The target is a PucR C-terminal helix-turn-helix domain-containing protein from Eubacteriales, and the sequence here may be just one domain of it.

Target sequence: MDKNLLHTGISFIENDLNISKTSSYLFLHRNTLIYRLEKIKEILGLDIKTFKDAFIFYISIKSYFISKP

The binder is a nanobody, starting from this sequence: QVQLQESGGGSVQAGGSLKLSCAASGRTIIIKTIGWFRQAPGQDREFVATIYDNGFTNYADSVKGRFTISRDNAKNTGYLQMNSLKPEDTAVYYCAALVRYDDGGSDDSEYWGQGTQVTVSS

Structure prediction before any mutation:
Amino acid sequence: MDKNLLHTGISFIENDLNISKTSSYLFLHRNTLIYRLEKIKEILGLDIKTFKDAFIFYISIKSYFISKP
Amino acid sequence: QVQLQESGGGSVQAGGSLKLSCAASGRTIIIKTIGWFRQAPGQDREFVATIYDNGFTNYADSVKGRFTISRDNAKNTGYLQMNSLKPEDTAVYYCAALVRYDDGGSDDSEYWGQGTQVTVSS
Repeated sequence: MDKNLLHTGISFIENDLNISKTSSYLFLHRNTLIYRLEKIKEILGLDIKTFKDAFIFYISIKSYFISKP
Repeated sequence: QVQLQESGGGSVQAGGSLKLSCAASGRTIIIKTIGWFRQAPGQDREFVATIYDNGFTNYADSVKGRFTISRDNAKNTGYLQMNSLKPEDTAVYYCAALVRYDDGGSDDSEYWGQGTQVTVSS
């Protein structure tokens, strides 16, 4: 998965699953952010606008970075 | 309350280098995101680069490999190192920042600098 897409997902979660806050943080239009969240759903099957899927996504990404040499 | 001041612009020959600075001044702040944008005459403003508070960076395809964005949080300053400059890089370069006040305030605020001219001659 594209590292920009991973960064978008992490940023969304760290900005409280808030579209407006995240789009401001990333300097993106809201529609671009929404498109990226749909790409995450398409690739991973996770809708990170929901807490359960956001939790799975976040833990998976943090575990990956912790395990890197 | 926060002001962004760009510096480092000027005229240079093609193939040359310039380093832009964006200094944030004002009350105590935490800078979350720093971005650089540019606007050539008769064109829409275009994205150049961003750097985030976690160190992640993003670049427009037209500048990848030639430009480097960085930041110094202790100085509340962002930088754009521009190498291998081309005439098509000629534009007014603007810095933008998303900041949070360290006073218990609620929301992040977006600020823009006044712009600095970069002119690249062939």

The site on the target comprises Lys3, Asn4, His7, Asn15, Lys21, Ser24, Tyr25 and Leu26 in helices, with Asp16 and Phe27 in loops. Numbering runs sequentially along each chain and follows no antibody scheme. All structures and outcomes below are computed from models of the interface, not measured. Every mutation is in the nanobody, and each mutant is made from and compared with the current lead, the best design so far.

Thr33, in CDR1, hydrogen-bonds to the backbone of target Tyr25 and rests against target Phe27. What happens with valine in place of Thr33?

Prediction: Predicted binding is reduced, and the mutant cannot be placed confidently on the target. Valine has nearly threonine's shape but a methyl instead of the hydroxyl, so the missing hydrogen-bonding group is the likely cause.

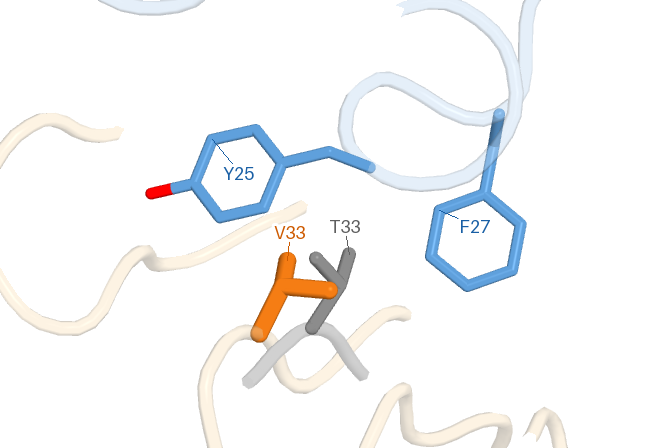
Valine in place of Thr33 beside target Tyr25 and Phe27, with the old side chain gray, the new one orange and target residues blue. In every panel, a dashed line is a polar contact in that particular model; some don't hold up in repeat predictions, and the text doesn't count them.

What about phenylalanine in place of Thr33, at the same contact with target Tyr25 and Phe27?

Prediction: This is a predicted loss, with no reliable model of the complex. The ring cannot supply threonine's hydrogen bond and may be too bulky so near the target's backbone.

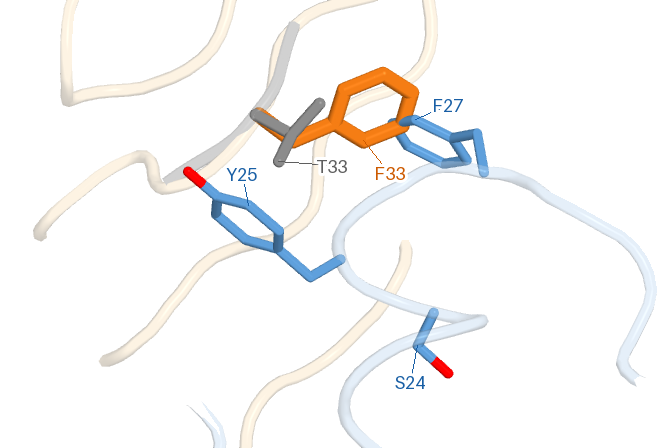
Phenylalanine in place of Thr33, overlaid on the earlier design's pose, with target Ser24, Tyr25 and Phe27.

In CDR2, Thr50 grazes target Phe27, while Phe56 lies against target Lys3, Asn4 and His7. What follows from serine in place of Thr50 together with tryptophan in place of Phe56?

Prediction: Predicted binding is essentially unchanged, and neither mutation is kept. Ser50 remains marginal to target Phe27, and Trp56 contacts target Lys3, Leu6 and His7. One aromatic side chain may substitute for another here, although the two mutations could also offset each other.

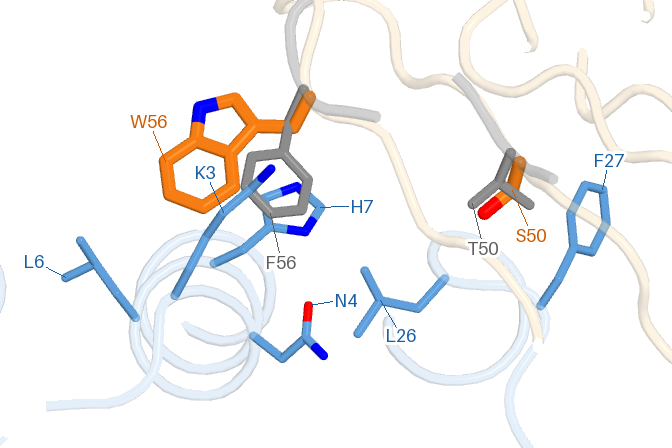
Tryptophan in place of Phe56 and serine in place of Thr50, with target Lys3, Asn4, Leu6, His7, Leu26 and Phe27.

The current lead still has Thr33 bonded to the backbone of target Tyr25 and touching target Phe27. How does isoleucine in place of Thr33 fare?

Prediction: Predicted binding falls, and no trustworthy pose emerges. Isoleucine branches as threonine does, but its added bulk and lack of a hydroxyl probably count against it.

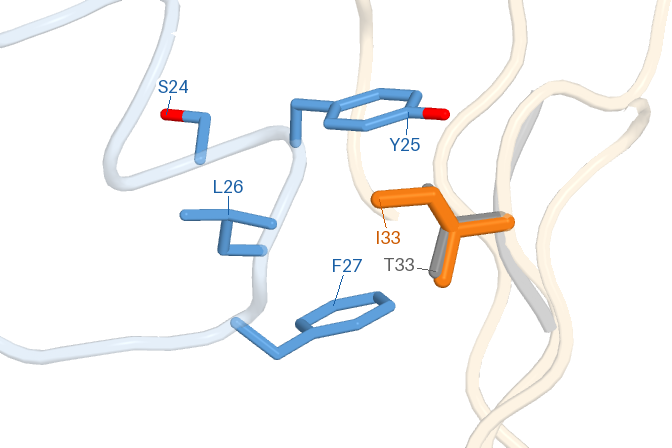
Isoleucine in place of Thr33, overlaid on the earlier design's pose, with target Ser24, Tyr25, Leu26 and Phe27.

Asp53, in CDR2, both hydrogen-bonds to target Tyr25 and sits against it. What does serine in place of Asp53 do?

Prediction: It reduces predicted binding and leaves the pose uncertain. Serine is shorter and uncharged, so it may be unable to replace a carboxylate as the tyrosine's hydrogen-bond partner.

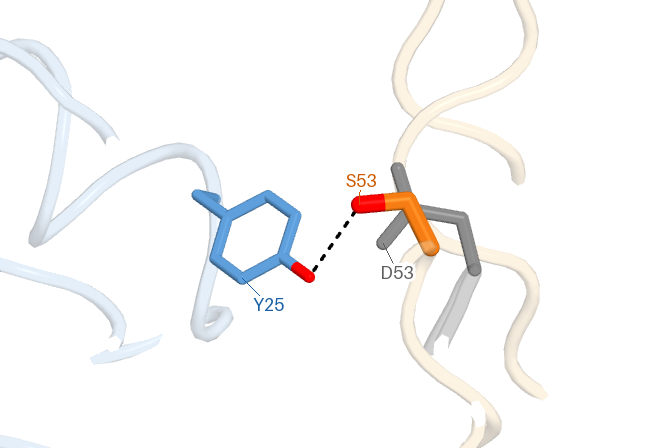
Serine in place of Asp53, with target Tyr25.

Leu98, in CDR3, contacts target Ser24 and Tyr25. What is the effect of asparagine in place of Leu98?

Prediction: Predicted binding is improved, and this mutant becomes the current lead. Asn98 hydrogen-bonds to target Ser24 and lies against target Tyr25 and Phe27, while binder Lys32 gains a hydrogen bond to target Asn15. The amide probably suits this spot because it adds a polar bond at roughly leucine's size.

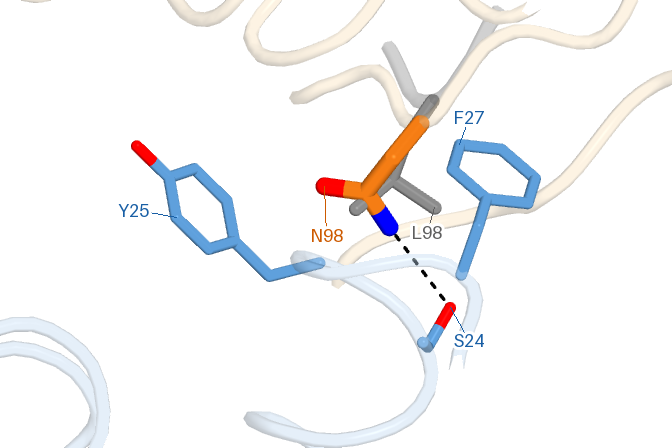
Asparagine in place of Leu98, with target Ser24, Tyr25 and Phe27.

With Asn98 bonded to target Ser24 and touching target Tyr25 and Phe27, what comes of lysine in place of Asn98?

Prediction: The result is a predicted loss, without a dependable pose, so Asn98 stays. Lysine may be too long for this space, and its charge may be unwelcome at a site that includes target Lys21.

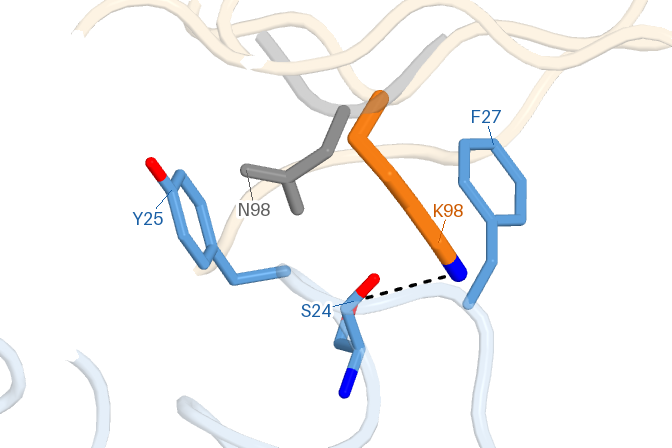
Lysine in place of Asn98, with target Ser24, Tyr25 and Phe27.

Thr33 bonds to the backbone of target Tyr25, Glu110 in CDR3 now bonds to target Ser24, and both touch target Phe27. What happens with leucine in place of Thr33 and tyrosine in place of Glu110?

Prediction: Predicted binding is greatly reduced, and the complex cannot be modelled with confidence. Leucine fits the pattern of hydrophobic replacements at position 33, but its effect cannot be separated from the tyrosine's.

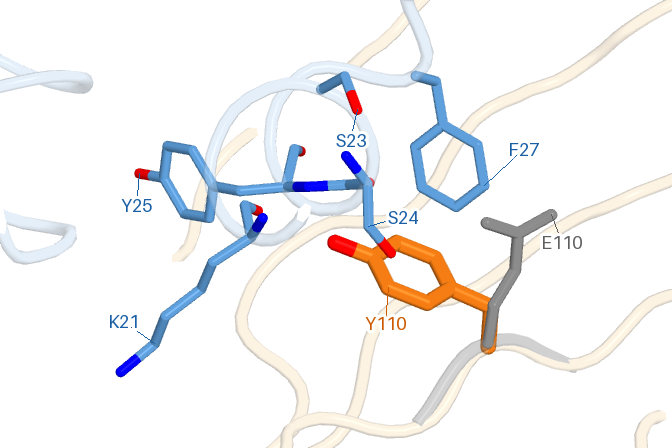
Tyrosine in place of Glu110, overlaid on the earlier design's pose, with target Lys21, Ser23, Ser24, Tyr25 and Phe27.

In the current lead, Phe56 rests on target His7. How does glutamate in place of Phe56 fare?

Prediction: The predicted loss is large, and no convincing pose is found. A flexible, charged side chain probably cannot replace the ring's flat packing surface, even with the positive target Lys3 nearby.

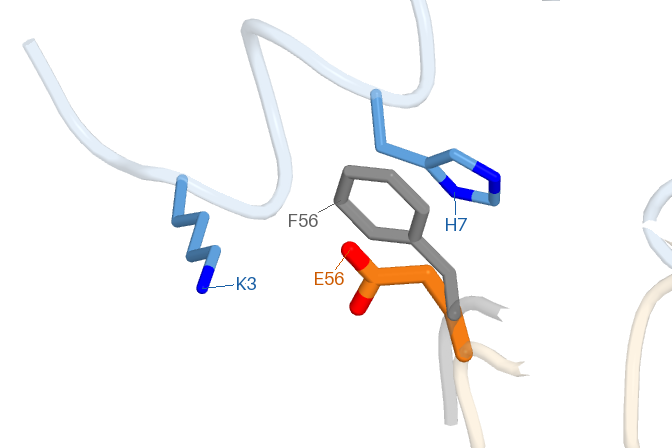
Glutamate in place of Phe56, with target Lys3 and His7.

Thr33 retains its bond to the backbone of target Tyr25 and its contact with target Phe27. What does serine in place of Thr33 do?

Prediction: It gives a predicted gain and is carried forward. Ser33 keeps the hydrogen bond and fits against both target Tyr25 and Phe27, although binder Asn98 loses contact with the latter. Keeping the hydroxyl while shedding the methyl plausibly allows a closer fit.

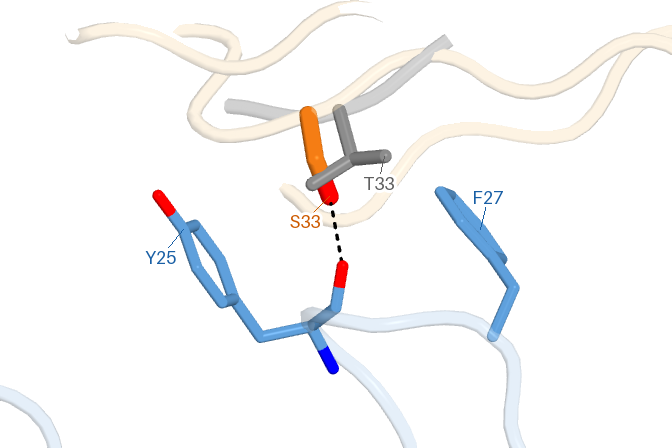
Serine in place of Thr33, with target Tyr25 and Phe27.

Ser33 now touches both of those target rings and bonds to the target's backbone. What follows from lysine in place of Ser33?

Prediction: Predicted binding drops sharply, with no reliable placement of the nanobody. Lysine can donate hydrogen bonds, but it is probably far too long for a space that suits serine.

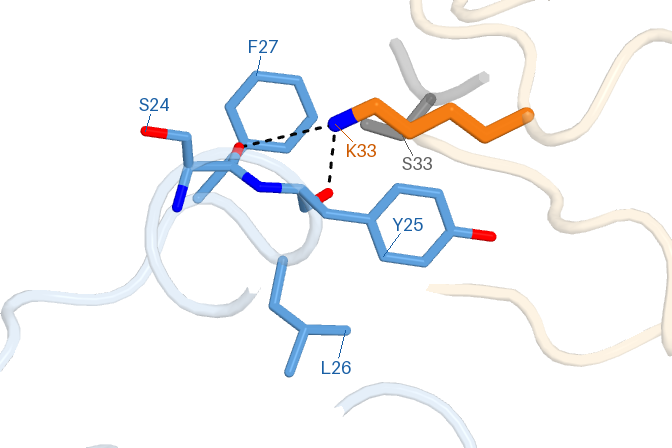
Lysine in place of Ser33, with target Ser24, Tyr25, Leu26 and Phe27.

Asn54, in CDR2, only brushes target His7, and Asp108, in CDR3, lies against target Lys21. What is the effect of serine in place of Asn54 with leucine in place of Asp108?

Prediction: Predicted binding improves, and both mutations enter the current lead. Ser54 still hardly meets target His7, whereas Leu108 contacts target Lys21 and Tyr25. The backbone of binder Ser106 gains a hydrogen bond to target Lys21, and binder Asn98 shifts its bond to the backbone of target Ser24. Binder Lys32 loses its bond to target Asn15 but is no longer close to the like charge of target Lys21. Leucine may help by covering the tyrosine ring and the lysine's hydrocarbon stem, though neither mutation is tested alone.

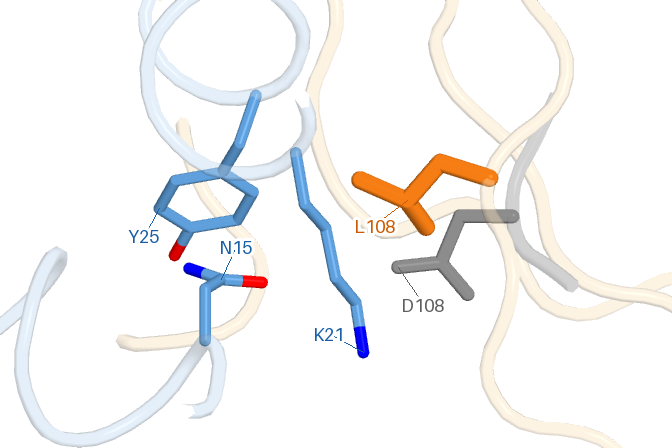
Leucine in place of Asp108, with target Asn15, Lys21 and Tyr25.

Ala96, in CDR3, sits against target Phe27. What happens with arginine in place of Ala96?

Prediction: A large predicted loss follows, and the pose is unresolved. A space that suits a methyl group beside an aromatic ring probably cannot hold a long, charged side chain.

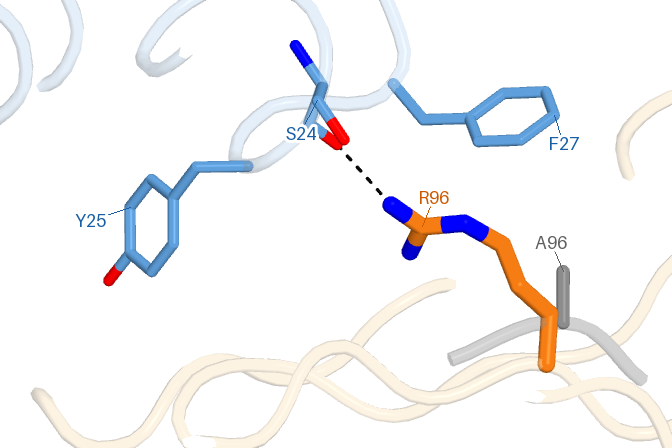
Arginine in place of Ala96, with target Ser24, Tyr25 and Phe27.

Ser33 engages target Tyr25 and Phe27, and Phe56 now contacts target Lys3, Asn4 and His7. What comes of threonine in place of Ser33 together with threonine in place of Phe56?

Prediction: Predicted binding is much reduced. Thr33 keeps serine's contacts, including the hydrogen bond, but Thr56 reaches only target His7. The lost aromatic packing probably contributes, as may the reversal of the earlier gain at position 33, but their shares are unknown.

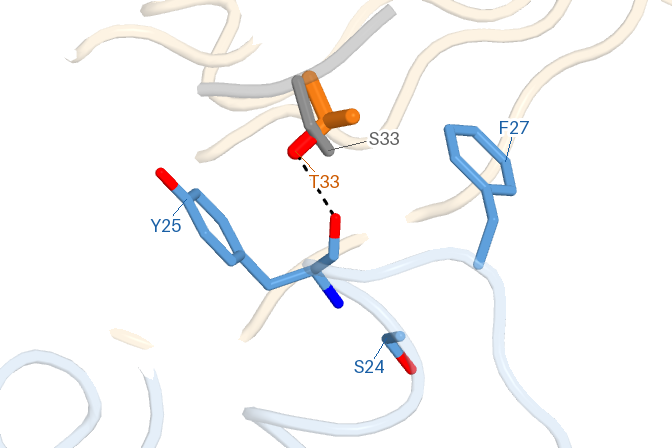
Threonine in place of Ser33, with target Ser24, Tyr25 and Phe27.

Lys32, in CDR1, lies against target Tyr25. How does tryptophan in place of Lys32 fare?

Prediction: The mutant shows a large predicted loss and yields no credible pose. The broad, rigid indole may not fit where a slender, flexible chain does.

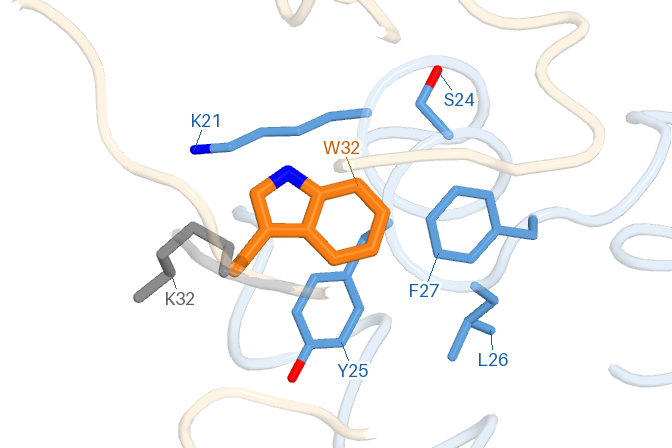
Tryptophan in place of Lys32, overlaid on the earlier design's pose, with target Lys21, Ser24, Tyr25, Leu26 and Phe27.

Lys32 still contacts target Tyr25, while Asn58, in CDR2, just reaches target Asn4. What follows from methionine in place of Lys32 and glutamine in place of Asn58?

Prediction: The pair brings a predicted gain and is kept. Met32 maintains the contact with target Tyr25, and Gln58 hydrogen-bonds to target Asn4. Binder Tyr52 loses its bond to the backbone of target Leu26, and binder Phe56 its contact with target Asn4. Methionine may offer lysine's flexible packing without the charge, and glutamine's extra length may bring its amide within reach, but either or both could explain the gain.

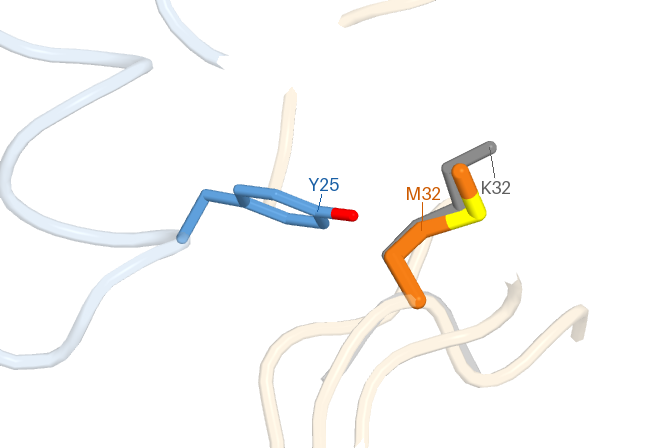
Methionine in place of Lys32, with target Tyr25.

This mutant is the best design overall, carrying Met32, Ser33, Ser54, Gln58, Asn98 and Leu108. Its predicted binding is greatly improved over the start, and its interface is modelled with confidence.

Final sequence: QVQLQESGGGSVQAGGSLKLSCAASGRTIIIMSIGWFRQAPGQDREFVATIYDSGFTQYADSVKGRFTISRDNAKNTGYLQMNSLKPEDTAVYYCAANVRYDDGGSDLSEYWGQGTQVTVSS

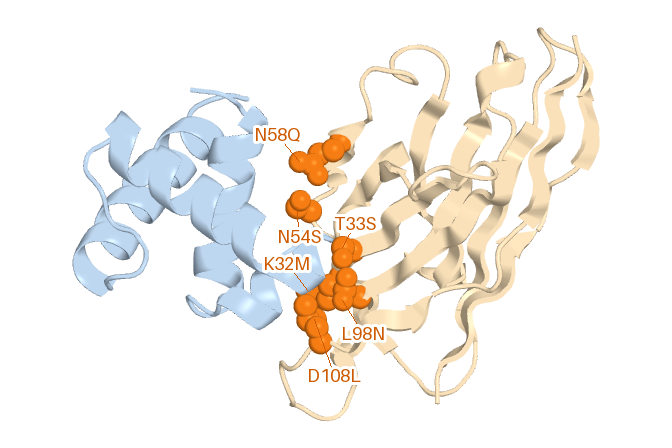
The whole final complex, with the target pale blue, the binder pale orange and side chains that differ from the start as orange spheres.

The predictions favor a binder that surrounds target Tyr25 and Phe27 with close packing and a few well-placed hydrogen bonds. At binder position 33 they favor a small hydroxyl side chain, serine over threonine, bonded to the backbone of target Tyr25. They also favor Asp53 bonded to that tyrosine and Asn98 bonded to target Ser24. Binder Met32 and Leu108 add hydrophobic cover for the tyrosine, while binder Phe37, Thr50 and the small Ala96 meet target Phe27. Binder Tyr52 spans target His7, Tyr25 and Leu26, an aromatic ring at position 56 covers target Lys3 and His7, and binder Gln58 bonds to target Asn4. Support for Met32, Ser54, Gln58 and Leu108 comes only from paired mutations.

In the binder, the predictions argue against hydrophobic or long side chains at 33, tryptophan at 32, serine at 53, losing the ring at 56, and long, positively charged residues at 96 or 98.